Designing a minibinder for a Butyrivibrio histidine phosphatase family protein

A tryptophan sits among nonpolar side chains, with lysines on either side, at the binding site on this histidine phosphatase family protein from Butyrivibrio. The binder, 67 residues long, lays its second helix across that surface. All structures and binding effects here are computed, and none has been checked by experiment.

Target sequence: MKVVIIRHGVVDYKMNLRCNSEEFDQDVKKYDEAPILTMEYNVPAGDYKSYYVSSLSRTLATARDIFGDKEYISTELLDEVPLSSSIKTNKRLPLAFWKISSRLQWLFNSKRPKEGKKDTVIRANKFIDDIIVKNEDCAVVSHGFFMITLFSEMKKRGFMIQGKAAGYENGEYVICEK

Starting binder: MADYTIDEAEDDLKYAEEELKYYERKLERYREEGGDEDDIYTIEIIIYLLEEMIAFVKSALKKLRAQ

Predicted starting complex, target first:
């Protein structure tokens, strides 16, 4: 079976380079609500039987730009790993601090973030189970950070990953075959 | 930003880009030699975080140079 996995397009929102915890969390919410920019996609024209998107609007918007009117299967299993402030503070800190510290909390399964690495592995495997059972060629639009875990788990499940496994730009795709 | 100079940002960018190249080469070696998948996964996460730091520093430099 062939699975084409696409990172969503560029979001039309710029987060503040310095922010406190509340401002960071507000920027994340605005980013999640923002539209995507127009861009060109080089995704192969395939005869896909199923089209999957996450529950976040940027993935559906990207999928419609690439494939047009299809019946999209929306699932939270494909959502980006949630990004939220690592600490409560009124001190304005660099955006990199917030992004990196949030991902470190995720990596060590801290209780503060809504989702830790173990949770991400579980939902990635649930999605992989679903597509293996369906056993159809499919297209998937998902998110850059989540895709690292998804590809790692797909490799363990016997998929061959064609292309770079890290560093995908917005709108780039990877072909996964089992 | 008032506490962050062009010289500091350029130094940070240099170090982050050198670290990125180191881990990219390490990743390539692990993939070629059939390294443990959990190690590969960890390196891929490190690369993603370095790329986030580089993107931040580049944005900061752009603003600093436009003053």
């Amino acid at each position: 079976m062939k699975v084409v996995i696409i990172r969503h397009g560029v979001v039309d929102y710029k987060m503040n380079l310095r922010c406190n915890s509340e401002e960071f969390d507000q920027d994340v919410k605005k980013y999640d609500e923002a539209p995507i920019l127009t861009m060109e996609y080089n995704v192969p024209a395939g005869d896909y039987k199923s089209y999957y998107v996450s529950s976040l609007s940027r993935t559906l918007a990207t999928a419609r730009d690439i494939f047009g009117d299809k019946e999209y299967i929306s699932t939270e299993l494909l959502d980006e790993v949630p990004l939220s402030s690592s600490i409560k503070t009124n001190k304005r800190l660099p955006l990199a601090f917030w992004k990196i510290s949030s991902r470190l909390q995720w990596l060590f399964n801290s209780k503060r973030p809504k989702e830790g690495k173990k949770d991400t592995v579980i939902r990635a495997n649930k999605f992989i189970d679903d597509i293996i059972v369906k056993n159809e060629d499919c297209a998937v639009v998902s998110h850059g950070f989540f895709m690292i875990t998804l590809f790692s788990e797909m490799k363990k499940r016997g998929f061959m990953i064609q292309g770079k496994a890290a560093g995908y730009e917005n709108g780039e795709y990877v072909i996964c075959e089992k | 930003m008032a506490d962050y100079t062009i010289d500091e940002a350029e130094d940070d960018l240099k170090y982050a880009e050198e670290e990125l190249k180191y881990y990219e080469r390490k990743l390539e070696r692990y993939r070629e030699e059939g390294g443990d998948e959990d190690d590969i996964y960890t390196i891929e996460i490190i690369i993603y975080l370095l790329e986030e730091m580089i993107a931040f520093v580049k944005s900061a430099l752009k603003k600093l140079r436009a003053q």

Each mutant is built from the running best and compared with it. Edits are always to the binder, and lie on its second helix unless placed elsewhere.

1. What does E37R/Y41F/E52S do? E37 hydrogen-bonds to the target's S152, forms a salt bridge with K155 and touches K156. Y41 lies against the target's K117, I148, T149 and S152, hydrogen-bonding to T149, while E52 pairs with its K99. Prediction: affinity falls. The mutant cannot be placed reliably on the target. Removing two acids that face lysines, along with the tyrosine hydroxyl, offers several possible causes.

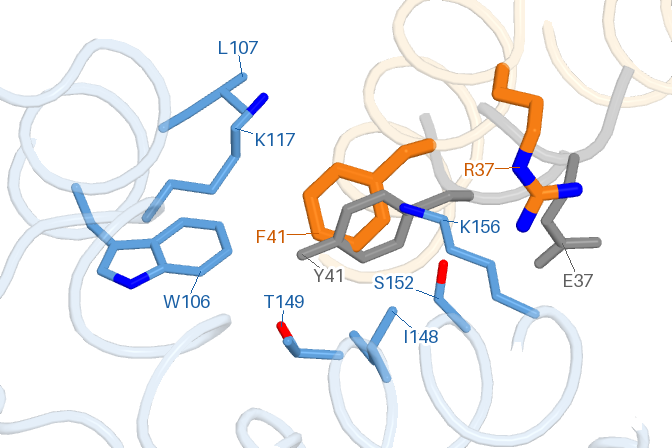
Y41F and E37R near the target's K117, T149, S152 and K156, with old side chains gray, new ones orange and target residues blue. These views use one predicted model apiece and draw its polar contacts as dashes; the text follows the consensus of the predictions, so the two can differ.

2. How about E37W/E51S/E52K? E37 and E52 form salt bridges with the target's K155 and K99, while E51 only grazes its G167. Prediction: this is a far poorer predicted binder, with no dependable binding geometry. Both bridging acids are gone, and a lysine at 52 could repel K99, though the edits' separate effects are unknown.

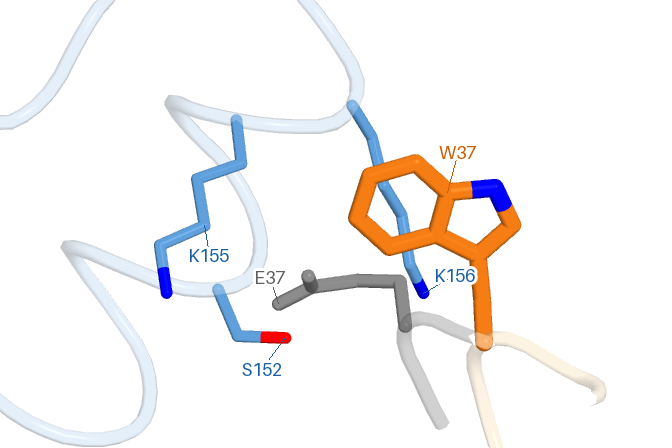
E37W beside the target's S152, K155 and K156.

3. What follows from M1D/Y41T? M1, in the binder's opening loop, rests on the target's R18, and Y41 reaches its K117, I148, T149 and S152. Prediction: affinity drops, and the placement is uncertain. Threonine has a hydroxyl but is probably too short to stand in for tyrosine; M1D may also contribute.

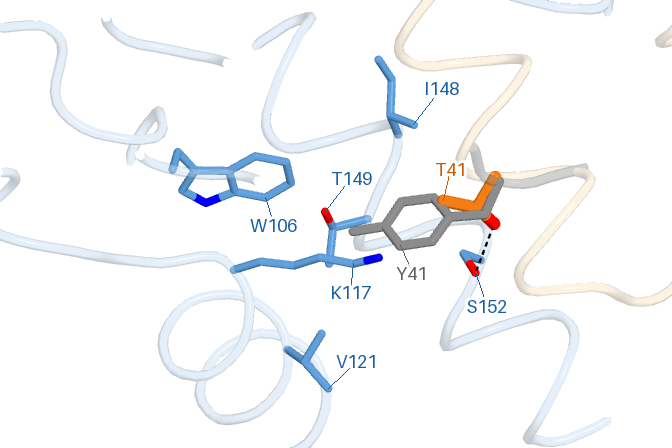
Y41T with the target's W106, K117, I148, T149 and S152.

4. What happens with Y41F alone? The tyrosine nestles against the target's helices and hydrogen-bonds to T149. Prediction: the mutant is a poorer predicted binder, and its position on the target is unresolved. Only the hydroxyl has been removed, which suggests that the bond to T149 helps anchor the ring.

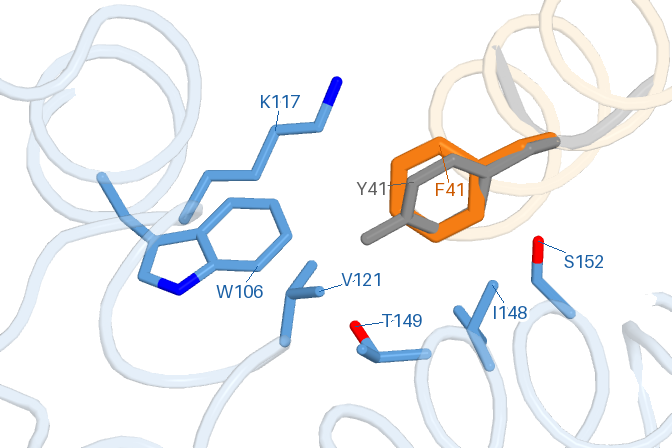
Y41F with the target's K117, I148, T149 and S152.

5. What about M1D/E51H? M1 leans on the target's R18, and E51 brushes its G167. Prediction: affinity rises, and this mutant becomes the running best. D1 makes no lasting contact, and H51 still only skims G167. The contacts do not explain the gain, and neither edit can be credited alone.

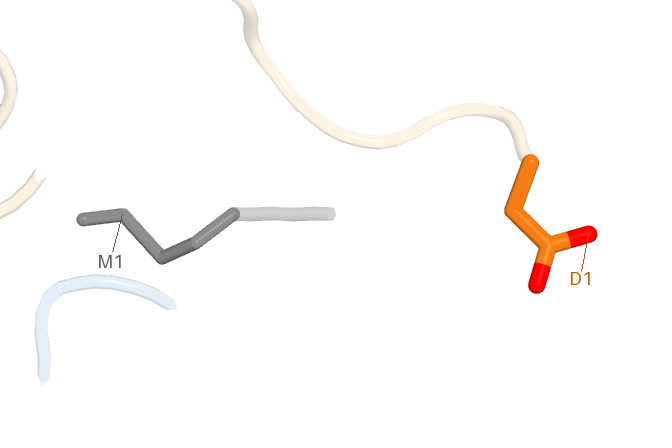
M1D, with the old binder superimposed on the new pose and no target residue near enough to draw.

6. How does Y41V/F56N fare? Y41 holds its place by the target's T149, while F56 covers the target's L17, P94, L95 and A96. Prediction: affinity falls sharply. V41 retains only S152, and N56 merely brushes L95, A96 and K99. The binder's E37 slips off the target's K155 and K156, and M53 off A96. New contacts form, from Y48 to the target's F145 backbone and from A60 to L17, but apparently cannot replace two well-seated rings.

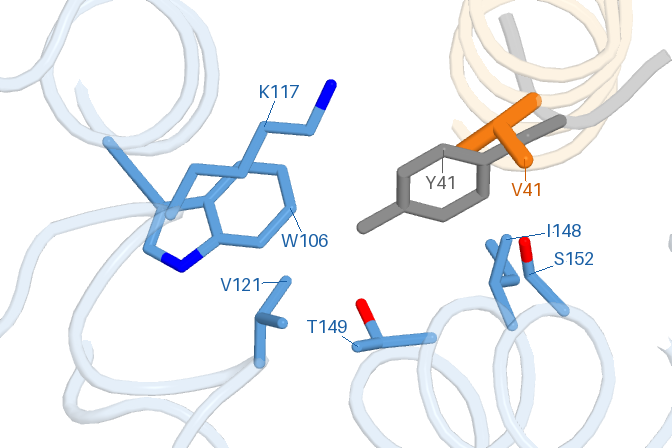
Y41V with the target's K117, I148, T149 and S152.

7. What does R31Q change? R31, on the binder's first helix, sits close to the like charge of the target's K155. Prediction: affinity is about the same, and the running best stays. Q31 lightly touches the target's A165. Removing the neighboring positive charge seems to matter little, perhaps because water screens it.

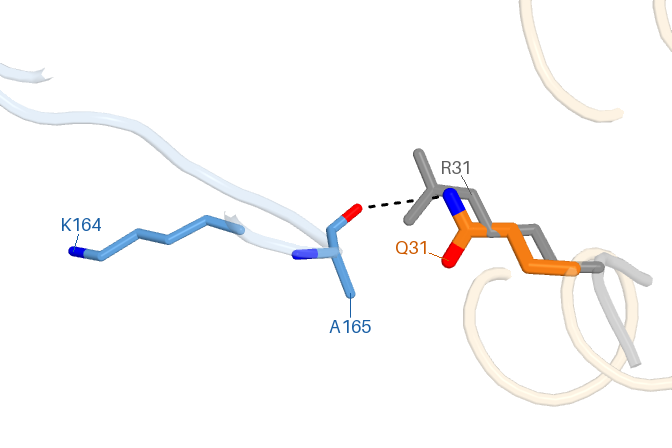
R31Q near the target's K164 and A165.

8. Where does E44D lead? E44 forms a salt bridge with the target's K155. Prediction: the result is a better predicted binder and the new running best. D44 gives up the bridge and just reaches the target's I148 and A165. The shorter acid may fit this spot more easily, but the contacts alone do not account for the improvement.

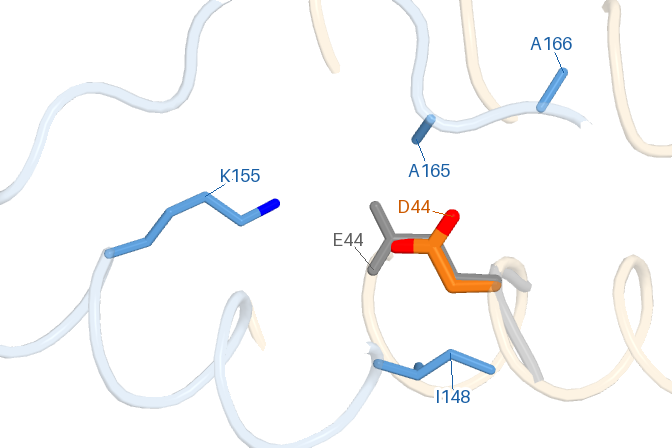
E44D among the target's I148, K155, A165 and A166.

9. What comes of E37Q/Y48F? E37 pairs with the target's K155 and touches K156, while Y48 lies over its G144, F145 and I148. Prediction: affinity barely moves, and neither edit is kept. Q37 hydrogen-bonds to K155, F48 keeps the tyrosine's partners, and the binder's R31 is no longer close to K155. A neutral hydrogen bond can apparently substitute for this salt bridge.

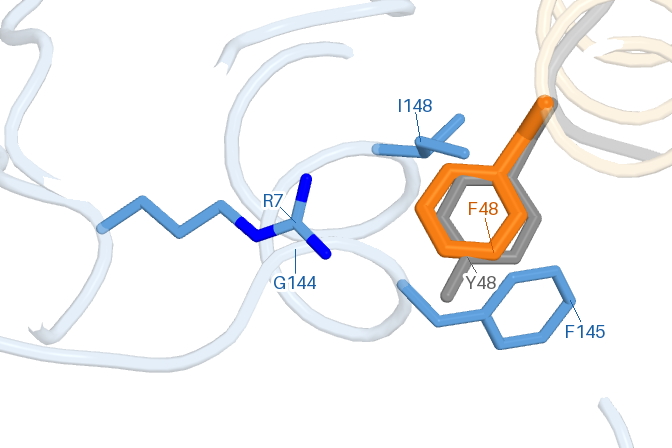
Y48F with the target's R7, G144, F145 and I148.

10. What is the effect of E52L/K63R? E52 bridges to the target's K99, and K63 grazes its L17. Prediction: this mutant is a much poorer predicted binder. L52 lies against K99 and I100, and R63 settles on L17, which the binder's S59 now leaves. Losing the charge pair is a plausible cause, though the arginine may share responsibility.

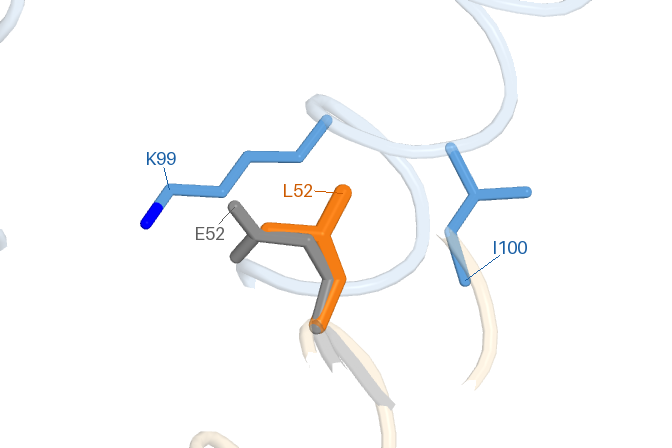
E52L beside the target's K99 and I100.

11. What happens with L49Y/F56W? L49 contacts the target's I100 and R103, and F56 sits on its L17, P94, L95 and A96. Prediction: affinity falls a long way. Y49 hydrogen-bonds to the backbone of R103, and W56 to that of L17. Between them, however, the binder's M53 loses the target's A96 and I100. The larger side chains may prop the helix away from this nonpolar surface.

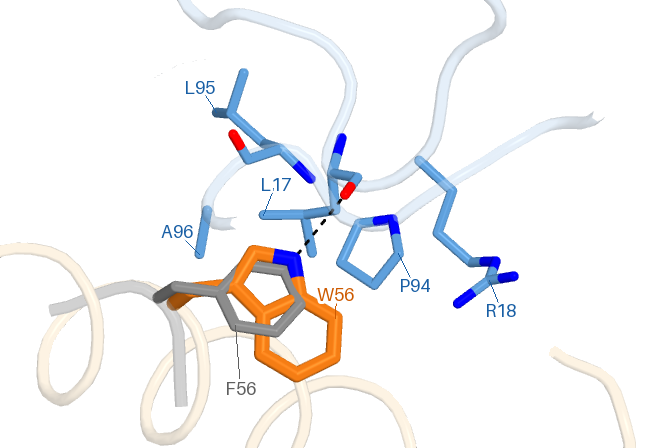
F56W with the target's L17, R18, P94, L95 and A96.

12. And Y48F by itself? Y48 rests against the target's G144, F145 and I148. Prediction: affinity is essentially unchanged, so the tyrosine stays. F48 touches the same residues. Unlike position 41, this one seems to have little use for the hydroxyl.

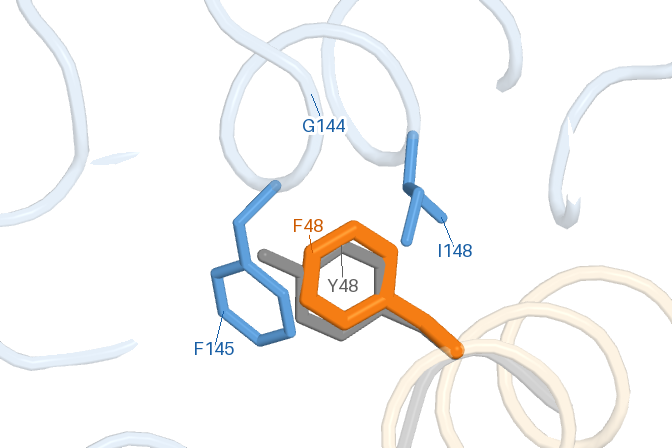
Y48F against the target's G144, F145 and I148.

13. How does E37Y/Y41S/Y48T turn out? E37 meets the target's K155 and K156, Y41 bonds to its T149, and Y48 covers its G144, F145 and I148. Prediction: a far poorer predicted binder results, with no trustworthy placement. Shrinking both central rings probably removes much of the buried surface, and the bulky Y37 may add to the cost.

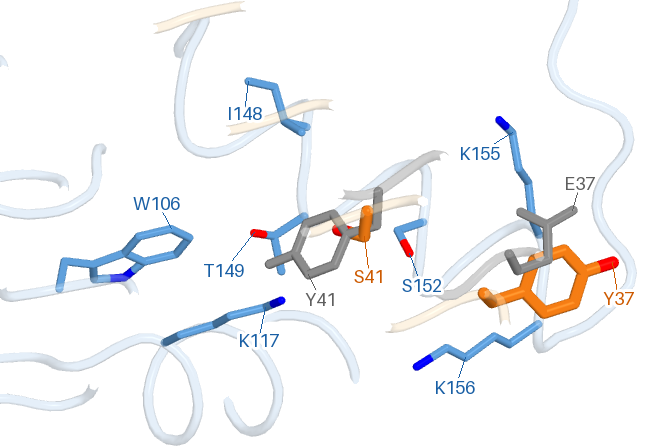
Y41S and E37Y near the target's K117, T149, S152, K155 and K156.

14. What does A2L/D7P/I45V bring? A2, in the opening loop, and D7, on the first helix, have no regular target partners, while I45 touches the target's W106. Prediction: affinity goes up, making this the running best. L2 reaches the target's L17, V45 contacts both W106 and F145, and P7 stays clear of the interface. The added nonpolar contacts could explain the gain, but no edit is isolated.

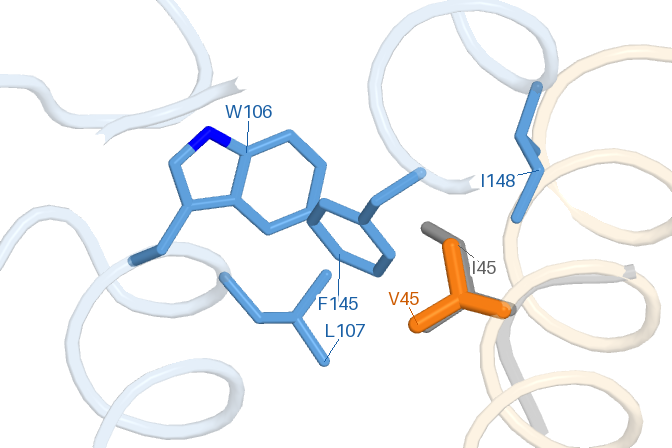
I45V with the target's W106, L107, F145 and I148.

15. What about E37Q/Y41S/Y48F? E37 engages the target's S152, K155 and K156, Y41 its K117, I148, T149 and S152, and Y48 its G144, F145 and I148. Prediction: affinity declines, and the edits are dropped. Q37 keeps the S152 hydrogen bond and F48 its neighbors, but S41 only grazes I148 and S152. The binder's V45 gains I148, while M53 loses A96. Since E37Q/Y48F makes little difference in mutant 9, Y41S is the likely cause.

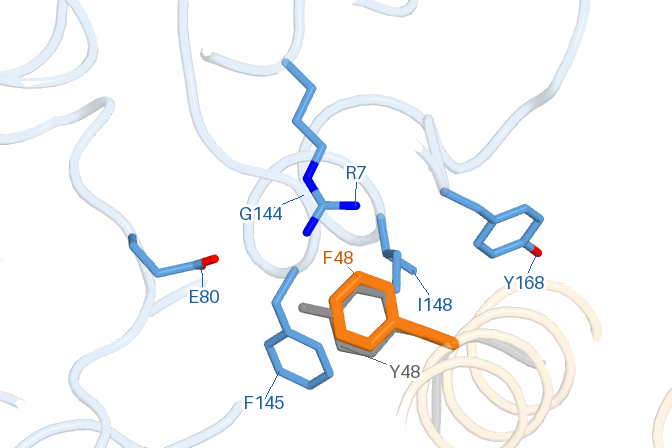
Y48F with the target's R7, E80, G144, F145, I148 and Y168.

The overall best is mutant 14, carrying M1D/A2L/D7P/E44D/I45V/E51H. It is a far better predicted binder than the start, and its interface is modeled with confidence.

Final binder: DLDYTIPEAEDDLKYAEEELKYYERKLERYREEGGDEDDIYTIDVIIYLLHEMIAFVKSALKKLRAQ

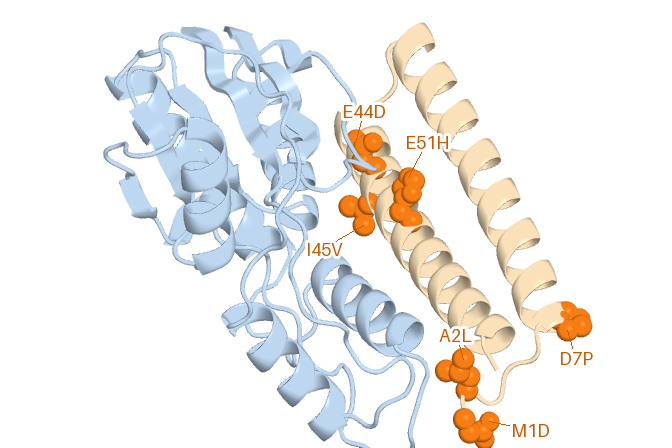
The final complex, with the target pale blue, the binder pale orange and side chains that differ from the start as orange spheres.

What does this target want? The predictions favor tyrosine at binder position 41, with its ring against the target's I148 and its hydroxyl bonded to T149; every mutant that replaces it fares worse. Position 48 accepts tyrosine or phenylalanine over the target's F145. The binder's V45, L49, M53 and F56 form a nonpolar stripe from the target's W106 past I100 and A96 to L17, where L2 joins in.

Around that stripe, the favored design sets acids against the target's lysines: E52 with K99, D38 with K156 and E37 with K155, although glutamine appears to serve at 37. Aspartate is preferred to glutamate at 44, beside the target's A165 and A166. Judging partly from combined edits, the predictions argue against shrinking the rings at 41, 48 and 56, enlarging 49 and 56 together, or giving up the acid at 52.